Researcher: The target is a thioesterase domain-containing protein from a Chloroflexota bacterium: MVKENIDSKLLDLIAPESIAYWSLLGIEVESAVQDDIKLGLSMRPELGTRLPEIIHGGAIGSLIDAAAGAMTSTLRQEDDETWVGQATIDMNITFLGPAKGHIIAKPTLLRQSRAFSFVQVDVSNEDNKLVAVGRVTYSIIRAR

The starting design is a 64-residue minibinder: HNSRKLTEEEKEQVVREAAKALRNGDYDEFLKLHEEFLEGSDEDEDEAIEEFIRLLRKFLREQQ

Computed backbone of the complex, before any changes:
């Protein structure tokens, strides 16, 4: 999917290099500006359920993790040399309806501290109908 | 407030409560308990954070 609004500094924080797992699933950054990060995923047969037009819940979960991770990555301050990575502590997903066509994940930062980030991810169909909500907690990995 | 140090038993109880707060989505309470753990620890901050996360994972597993 083609980008709408991309700030190159934010994109570099989100995806400084190509991410093989995102390429495998077809996850793309669709918007990356302050207060508007969106990742997208389009239906393909490989992502289907037993119902061929419905995107598998696992693919939705992968998109949620990608979007929450992207939001967390943007929290790193440019001069923070101690920040080396992040690890998922907890992920909760509520599936609210069938996902079809192209879906968009929008992460929202709920809280942060030096050691953690808490992100909600809303996943919608193209018509803005909510199909899933995730909550993801990351620990921030720091070098000593 | 005063910087009383926590016993190992008290540290574990704080993290059990933090795990419950996390599962309930009460992030303010979670962060409050995290700070309480850090203030009550003898270790430097990074070591205390690592210990908090280790115990957190332990107690999140026990809640299954």
């Amino acid at each position: 999917m083609v980008k709408e609004n991309i700030d190159s500094k934010l994109l570099d924080l989100i995806a400084p290099e190509s991410i093989a797992y995102w390429s495998l699933l077809g996850i793309e950054v669709e918007s990356a500006v302050q207060d508007d990060i969106k990742l997208g995923l389009s239906m393909r047969p490989e992502l289907g359920t037993r119902l061929p037009e419905i995107i598998h819940g696992g693919a939705i979960g992968s998109l949620i993790d990608a979007a929450a991770g992207a939001m967390t990555s943007t929290l790193r301050q440019e001069d923070d040399e101690t920040w080396v990575g992040q690890a998922t502590i907890d992920m909760n997903i509520t599936f609210l309806g069938p996902a079809k066509g192209h879906i968009i994940a929008k992460p929202t930062l709920l809280r942060q501290s030096r050691a953690f980030s808490f992100v909600q991810v809303d996943v919608s169909n193209e018509d803005n109908k909510l199909v899933a909500v995730g909550r993801v907690t990351y620990s921030i990995i720091r070098a000593r | 407030h005063n910087s009383r140090k926590l016993t190992e038993e008290e540290k574990e109880q704080v993290v059990r409560e933090a795990a419950k707060a996390l599962r309930n989505g009460d992030y303010d309470e979670f962060l409050k308990l995290h700070e309480e753990f850090l203030e009550g620890s003898d270790e430097d901050e990074d070591e205390a954070i690592e210990e908090f996360i280790r115990l957190l994972r332990k107690f999140l597993r026990e809640q299954q």

How does it sit?

Modeller: Its three helices lie against the target's strands and adjoining loops. Binder Leu22, Tyr27, Phe30 and Leu31 gather around target Phe118, while Phe30, His34, Phe52 and Ile53 meet target Phe116. Salt bridges ring this patch. Every residue we discuss above position 64 is the target's. All structures, and all gains, losses and neutral effects, are computed rather than measured.

Researcher: Call the best design so far the parent. Its Tyr27 rests on target Leu110 and Phe118, and Glu50 pairs with Arg144. What would you expect from Tyr27Trp/Glu50Gly?

Modeller: Expect weaker binding, likely. No reliable pose emerges. The larger ring may fit poorly, while glycine gives up a salt bridge and may loosen the third helix.

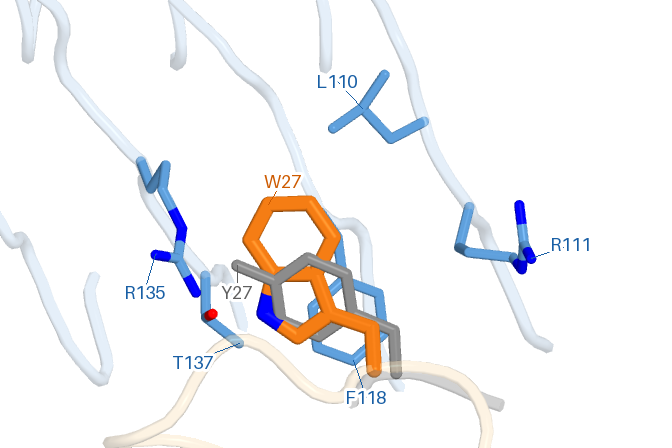
Tyr27Trp, with the old side chain gray, the new one orange, and target Leu110, Arg111, Phe118, Arg135 and Thr137 blue. These views use one predicted model apiece and draw its polar contacts as dashes; a bond that most other predictions lack is treated as absent in the text.

Researcher: Tyr27Glu/Leu60Tyr changes the same tyrosine and a leucine grazing target Ile89. Is binding lower or higher?

Modeller: Lower, by prediction, and the binder's placement is uncertain. Glutamate probably suits the greasy Leu110 and Phe118 surface poorly, though Tyr60 could contribute.

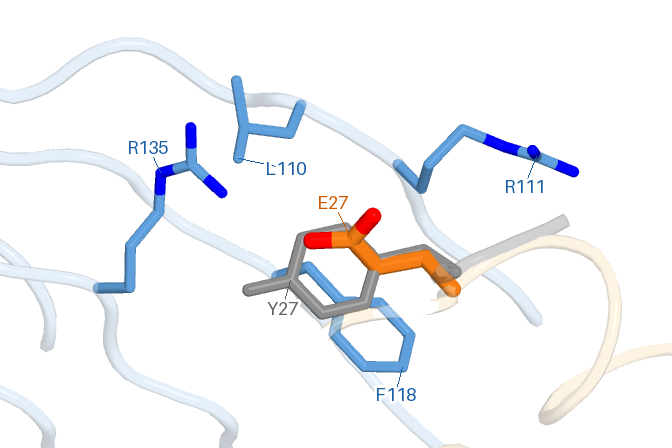
Tyr27Glu beside target Leu110, Arg111, Phe118 and Arg135.

Researcher: Arg23 pairs with target Asp90, while His34 and Phe52 flank Phe116. Does Arg23Met/His34Arg/Phe52Ser give the target a stronger partner?

Modeller: No, a far weaker one is predicted, with no dependable pose. Disturbing two neighbours of Phe116 while removing a charge pair plausibly costs too much.

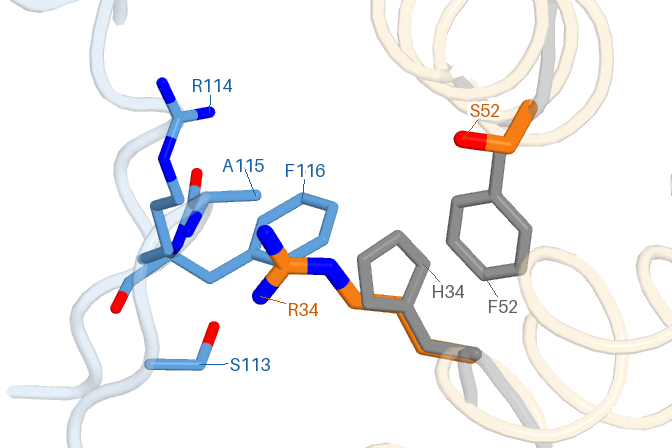
His34Arg and Phe52Ser, overlaid on the parent's pose, near target Ser113, Arg114, Ala115 and Phe116.

Researcher: Glu29 has no lasting target contact, and Asp46 pairs with target Arg114. With Glu29Arg/Asp46Tyr, does the binder hold on any differently?

Modeller: Yes, it is predicted to hold on better, and becomes the parent. Tyr46 lies against target Arg142, Ala143 and Arg144, and binder Asp44 gains a salt bridge to Arg144. Aromatic rings pack well along arginine side chains, so tyrosine seems the likelier cause. Arg29 stays off the target, but could help indirectly.

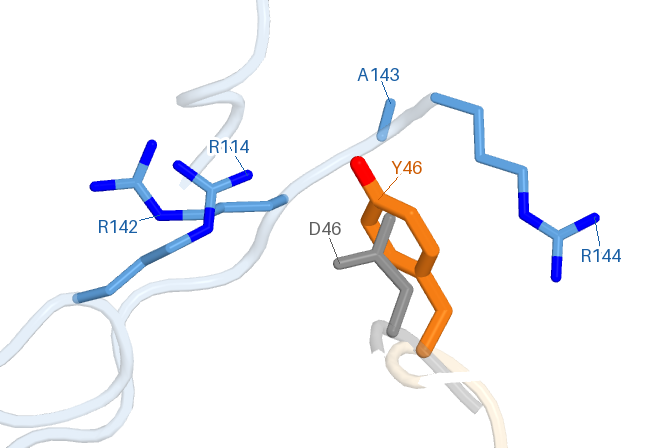
Asp46Tyr among target Arg114, Arg142, Ala143 and Arg144.

Researcher: Tyr27 now touches target Arg111 too. Leu56 brushes Ile89, and Arg57 skims Ala87 through Ile89. Estimate whether Tyr27Glu/Leu56Glu/Arg57Gln improves, impairs or maintains binding.

Modeller: It is expected to impair it severely. No clear docking remains. Two hydrophobic side chains become acids, which would be costly to bury.

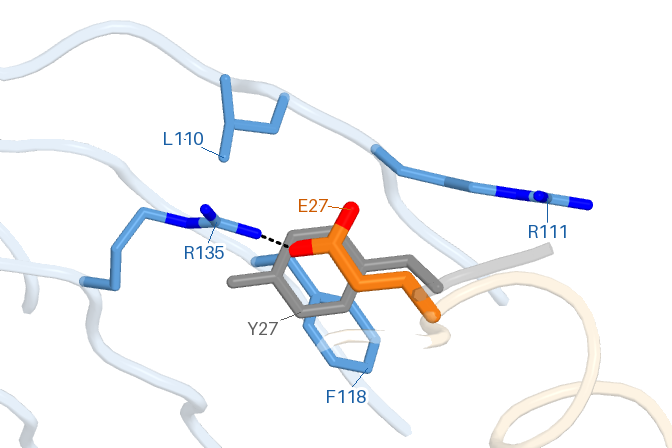
Tyr27Glu facing target Leu110, Arg111, Phe118 and Arg135.

Researcher: Leu22 sits on target Phe118 and Thr137, and His34 and Ile53 on Phe116. Compared with the parent, has Leu22Glu/His34Arg/Ile53Tyr improved binding?

Modeller: No, predicted binding declines sharply, and the pose is unresolved. Two new charges and a bulky ring probably disrupt the fit around the target's phenylalanines.

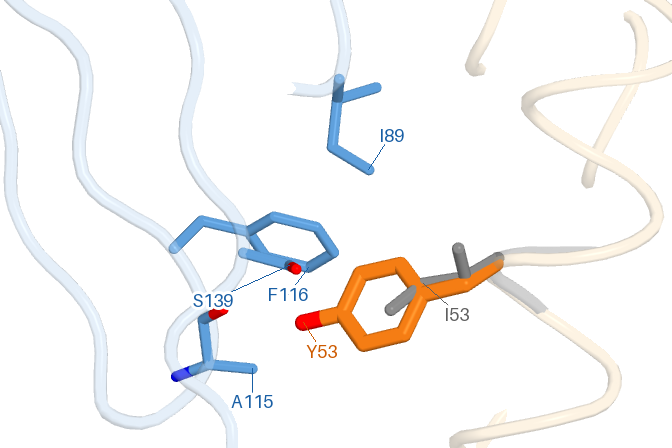
Ile53Tyr, overlaid on the parent's pose, near target Ile89, Ala115, Phe116 and Ser139.

Researcher: Val15Ala/Leu22Asn replaces that same leucine and a valine with no steady hold on the target. What would you expect?

Modeller: Expect stronger binding, probably, so both swaps carry forward. Asn22 hydrogen-bonds to target Asp90 and Thr137, and makes a backbone hydrogen bond with Arg135. Binder Arg23 trades its Asp90 salt bridge for a backbone bond with Arg135, Tyr27 also bonds to Arg135, and Glu45 pairs with Arg114. A small neutral amide, able to donate and accept hydrogen bonds, seems to suit this polar edge. Ala15 makes no contact, though its share is untested.

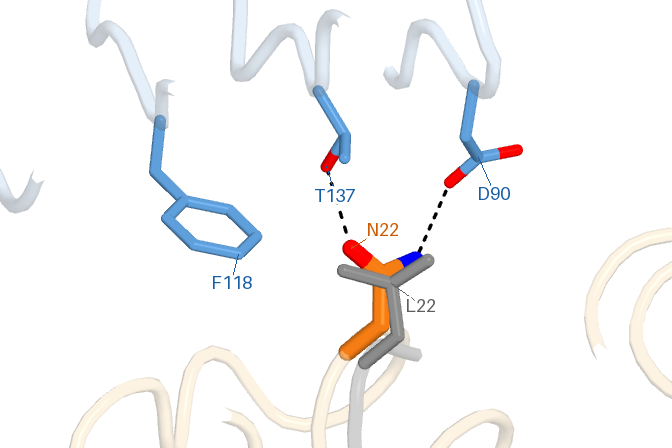
Leu22Asn beside target Asp90, Phe118 and Thr137.

Researcher: Phe30 spans target Phe116 and Phe118, Asp44 pairs with Arg144, and Ile53 meets Phe116. Is binding lower or higher after Phe30Val/Asp44Gly/Ile53Val?

Modeller: Much lower in the prediction, without a settled pose. Valine at 30 probably cannot reach both rings, but the three swaps cannot be separated here.

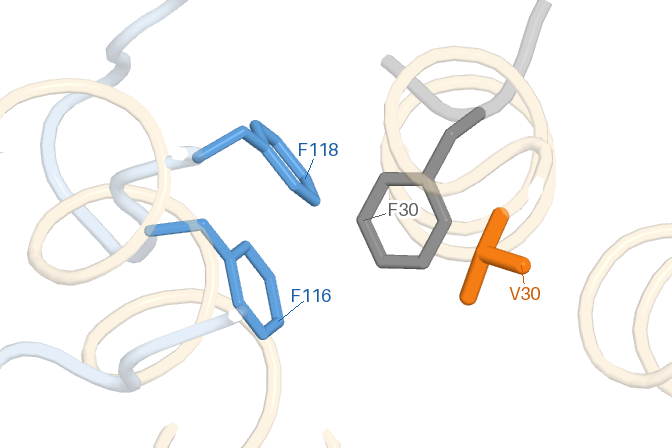
Phe30Val, overlaid on the parent's pose, against target Phe116 and Phe118.

Researcher: Tyr27 packs and bonds to target Arg135, Leu31 touches Arg111, Ser113 and Phe118, and Tyr46 covers Arg142 through Arg144. Does Tyr27Phe/Leu31Asn/Tyr46Glu make a stronger partner?

Modeller: No, a much weaker one is expected, and it cannot be placed reliably. Losing the hydroxyl at 27, the hydrocarbon at 31 or the ring at 46 could each matter.

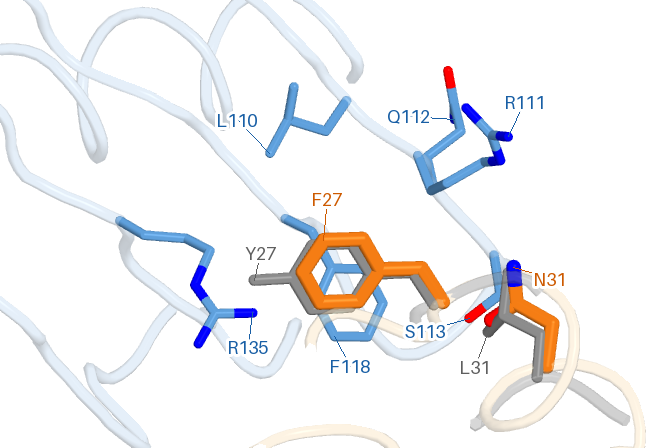
Tyr27Phe and Leu31Asn near target Leu110, Arg111, Ser113, Phe118 and Arg135.

Researcher: Tyr27Gln/Leu31Arg/Glu47Arg alters two of those positions, plus a glutamate paired with target Arg144. Does the binder hold on differently?

Modeller: Yes, its modelled hold is far poorer, with no trustworthy pose. Phe118 probably loses hydrophobic cover, and the new arginines may repel target Arg111 and Arg144.

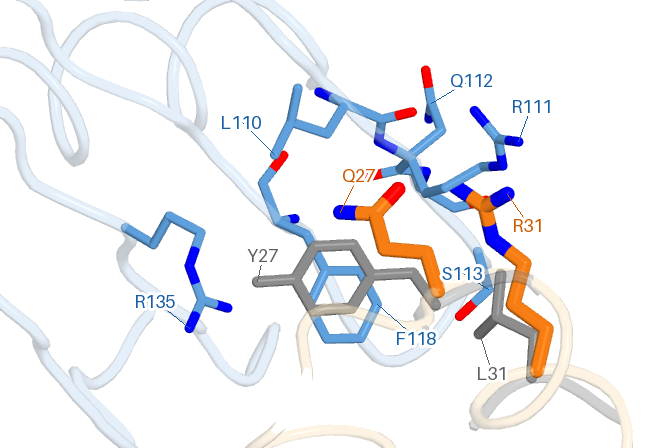
Tyr27Gln and Leu31Arg, overlaid on the parent's pose, near target Leu110, Arg111, Ser113, Phe118 and Arg135.

Researcher: Asn22 bonds to target Asp90 and Thr137, and both it and Arg23 make backbone bonds with Arg135. Estimate the effect of Asn22Leu/Arg23Met.

Modeller: It is predicted to impair binding greatly, leaving the pose in doubt. Neither new side chain offers Asp90 a polar partner, which may leave that charge covered but unsatisfied.

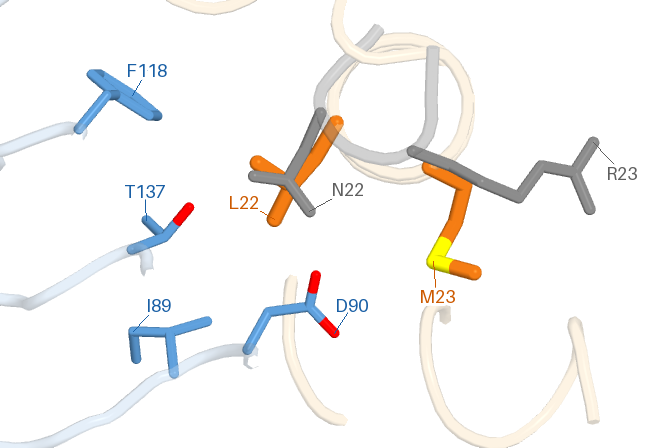
Asn22Leu and Arg23Met beside target Ile89, Asp90, Phe118 and Thr137.

Researcher: Glu47 pairs with target Arg144, and Leu56 just reaches Ile89 and Phe116. Does Glu47Tyr/Leu56Phe improve on the parent?

Modeller: No, computed binding declines. Tyr47 lies against Arg144 and hydrogen-bonds to it, and Phe56 meets Ile89, Phe116 and Thr137. However, the salt bridges from binder positions 45 and 47 disappear, and Tyr46 leaves Arg142. The added packing apparently fails to repay those losses.

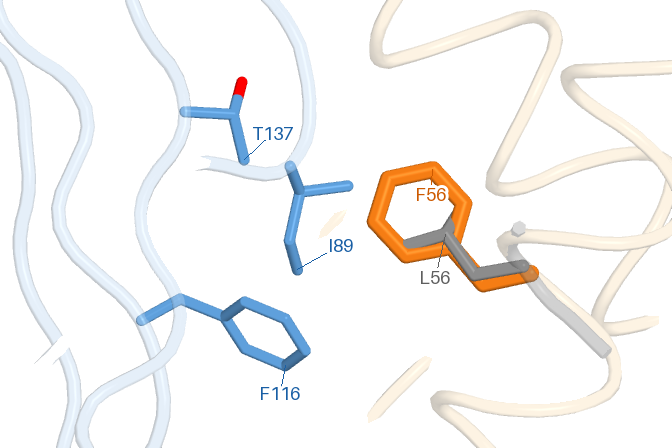
Leu56Phe against target Ile89, Phe116 and Thr137.

Researcher: Glu45 pairs with target Arg114, while Leu60 grazes Ile89 and Asp90. What would you expect from Glu45Asp/Leu60Ile?

Modeller: Expect roughly unchanged binding, so the parent stays. Ile60 rests on Asp90, the shorter Asp45 loses contact, and binder Glu47 loses its bridge to Arg144. These salt bridges may be worth little, or the new packing may offset them.

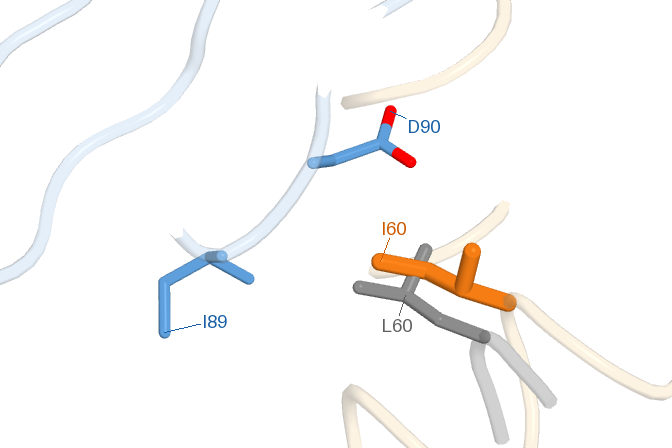
Leu60Ile beside target Ile89 and Asp90.

Researcher: Tyr27 and Leu31 cover target Phe118, and Ile53 meets Phe116. Is binding lower or higher after Tyr27Glu/Leu31Ala/Ile53Val?

Modeller: Far lower, as modelled, with no convincing arrangement. An acid and a small alanine would probably leave Phe118 poorly covered.

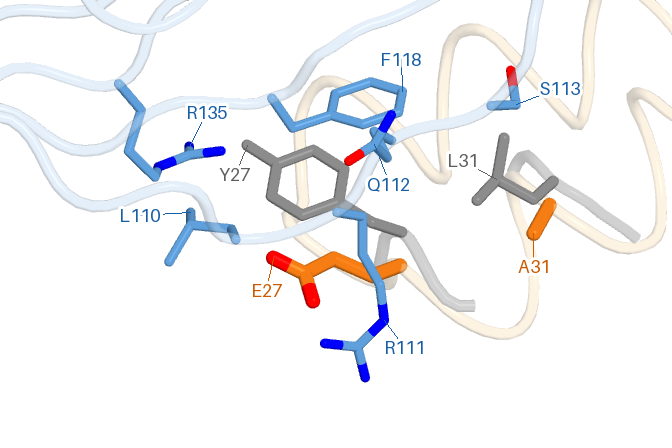
Tyr27Glu and Leu31Ala, overlaid on the parent's pose, near target Leu110, Arg111, Ser113, Phe118 and Arg135.

Researcher: Gly25, in a loop, brushes target Arg135. Leu31 sits on Phe118, and Glu47 pairs with Arg144. Does Gly25Pro/Leu31Val/Glu47Ala give a stronger partner?

Modeller: No, the prediction is a far weaker one, uncertainly placed. Proline may distort the turn, valine shortens the reach at 31, and alanine removes a charge pair.

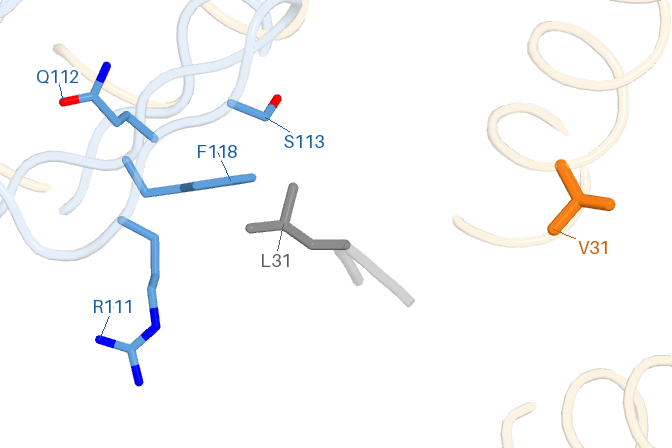
Leu31Val, overlaid on the parent's pose, near target Arg111, Gln112, Ser113 and Phe118.

Researcher: Asn22 bonds to target Asp90 and Thr137, and Tyr46 lies along Arg142 through Arg144. Does Asn22Leu/Tyr46Asp change the hold?

Modeller: Yes, it loses much of its predicted hold. Leu22 contacts Asp90, Phe118 and Thr137, and Asp46 pairs with Arg114 again. Binder Arg23 and Tyr27 lose their bonds to Arg135, and Glu47 its bridge to Arg144. Ala15 and Arg29 remain, so this trial supports the value of Asn22 and Tyr46 taken together.

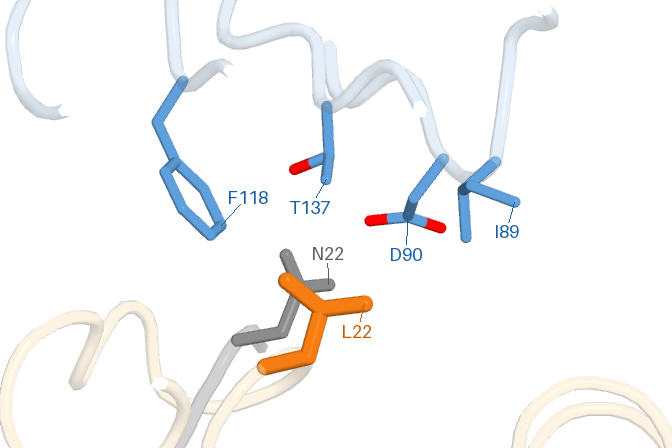
Asn22Leu beside target Ile89, Asp90, Phe118 and Thr137.

Researcher: Leu31 touches target Arg111, Ser113 and Phe118, and Asp44 pairs with Arg144. Estimate what Leu31Gln/Asp44Gln does.

Modeller: It is expected to impair binding heavily. Gln31 hydrogen-bonds to Ser113 and binder Arg23 regains Asp90, but Gln44 makes no lasting contact and Glu47 also loses its Arg144 bridge. The new polar contacts seem a poor exchange for leucine's packing and both charge pairs.

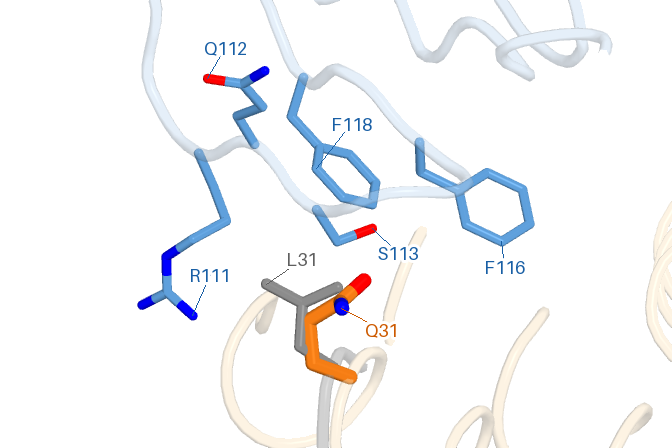
Leu31Gln among target Arg111, Gln112, Ser113, Phe116 and Phe118.

Researcher: Glu39 has no steady target partner, Ile49 rests on target Ala115, and Ile53 on Phe116. Against the parent, has Glu39Asp/Ile49Thr/Ile53Val improved binding?

Modeller: Yes, predicted binding improves, and this becomes the parent. Val53 meets Ile89 as well as Phe116, Thr49 only skims Ala115 and Phe116, and Asp39 stays clear. Smaller side chains may let the third helix settle better, though the contacts do not single out a cause. The earlier losses involving Ile53Val therefore probably owe more to the accompanying swaps.

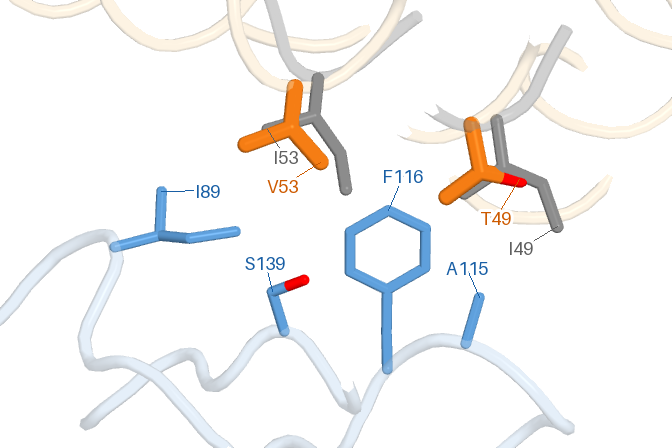
Ile53Val and Ile49Thr near target Ile89, Ala115, Phe116 and Ser139.

Researcher: Glu8 makes no regular target contact, while Phe30 spans target Phe116 and Phe118. What would you expect from Glu8Pro/Phe30Val?

Modeller: Expect much weaker binding, with no credible pose. Both trials containing Phe30Val fare badly, suggesting the ring matters, although proline could also disturb the first helix.

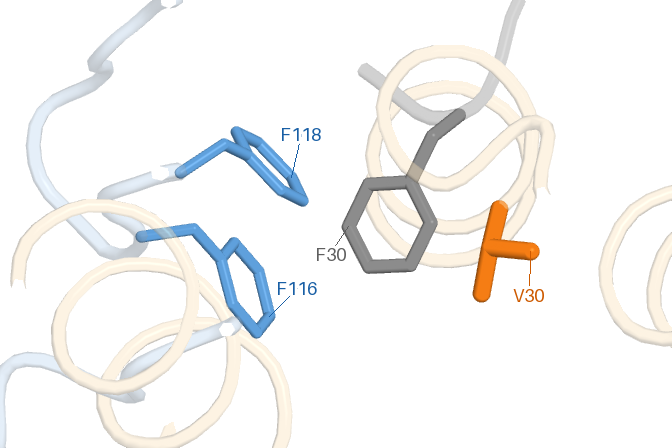
Phe30Val, overlaid on the parent's pose, beside target Phe116 and Phe118.

Researcher: Which design comes out best overall?

Modeller: The one carrying Val15Ala/Leu22Asn/Glu29Arg/Glu39Asp/Asp46Tyr/Ile49Thr/Ile53Val. It is predicted to bind far better than the start, with a confidently modelled interface. Its sequence is: HNSRKLTEEEKEQVAREAAKANRNGDYDRFLKLHEEFLDGSDEDEYEATEEFVRLLRKFLREQQ

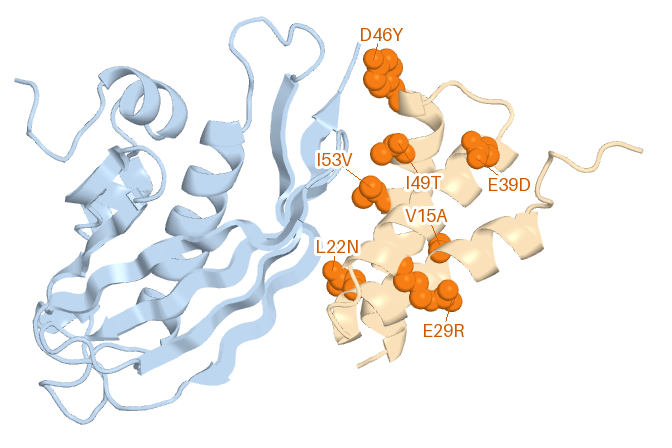
The whole final complex, with the target pale blue, the binder pale orange and side chains that differ from the start as orange spheres.

Researcher: What does this target want from a binder?

Modeller: The predictions favor a largely hydrophobic cover over target Phe116 and Phe118, built from binder Tyr27, Phe30, Leu31, His34 and Phe52, with a compact Val53 also reaching Ile89. At the polar edge, they favor Asn22 bonding to target Asp90 and Thr137, Arg23 pairing with Asp90 as it does in the final design, and Tyr27 bonding to Arg135. By the target's arginine-rich loops, they favor an aromatic Tyr46 with acids nearby, such as Asp44, though individual salt bridges seem negotiable.

They disfavor variants that put charged or polar side chains in place of the packing at 27 and 31, shrink 30, 31 or 52, or return 22 to leucine. Extra bulk or contacts alone need not help. Because every trial combines swaps, each preference for a single position remains an inference.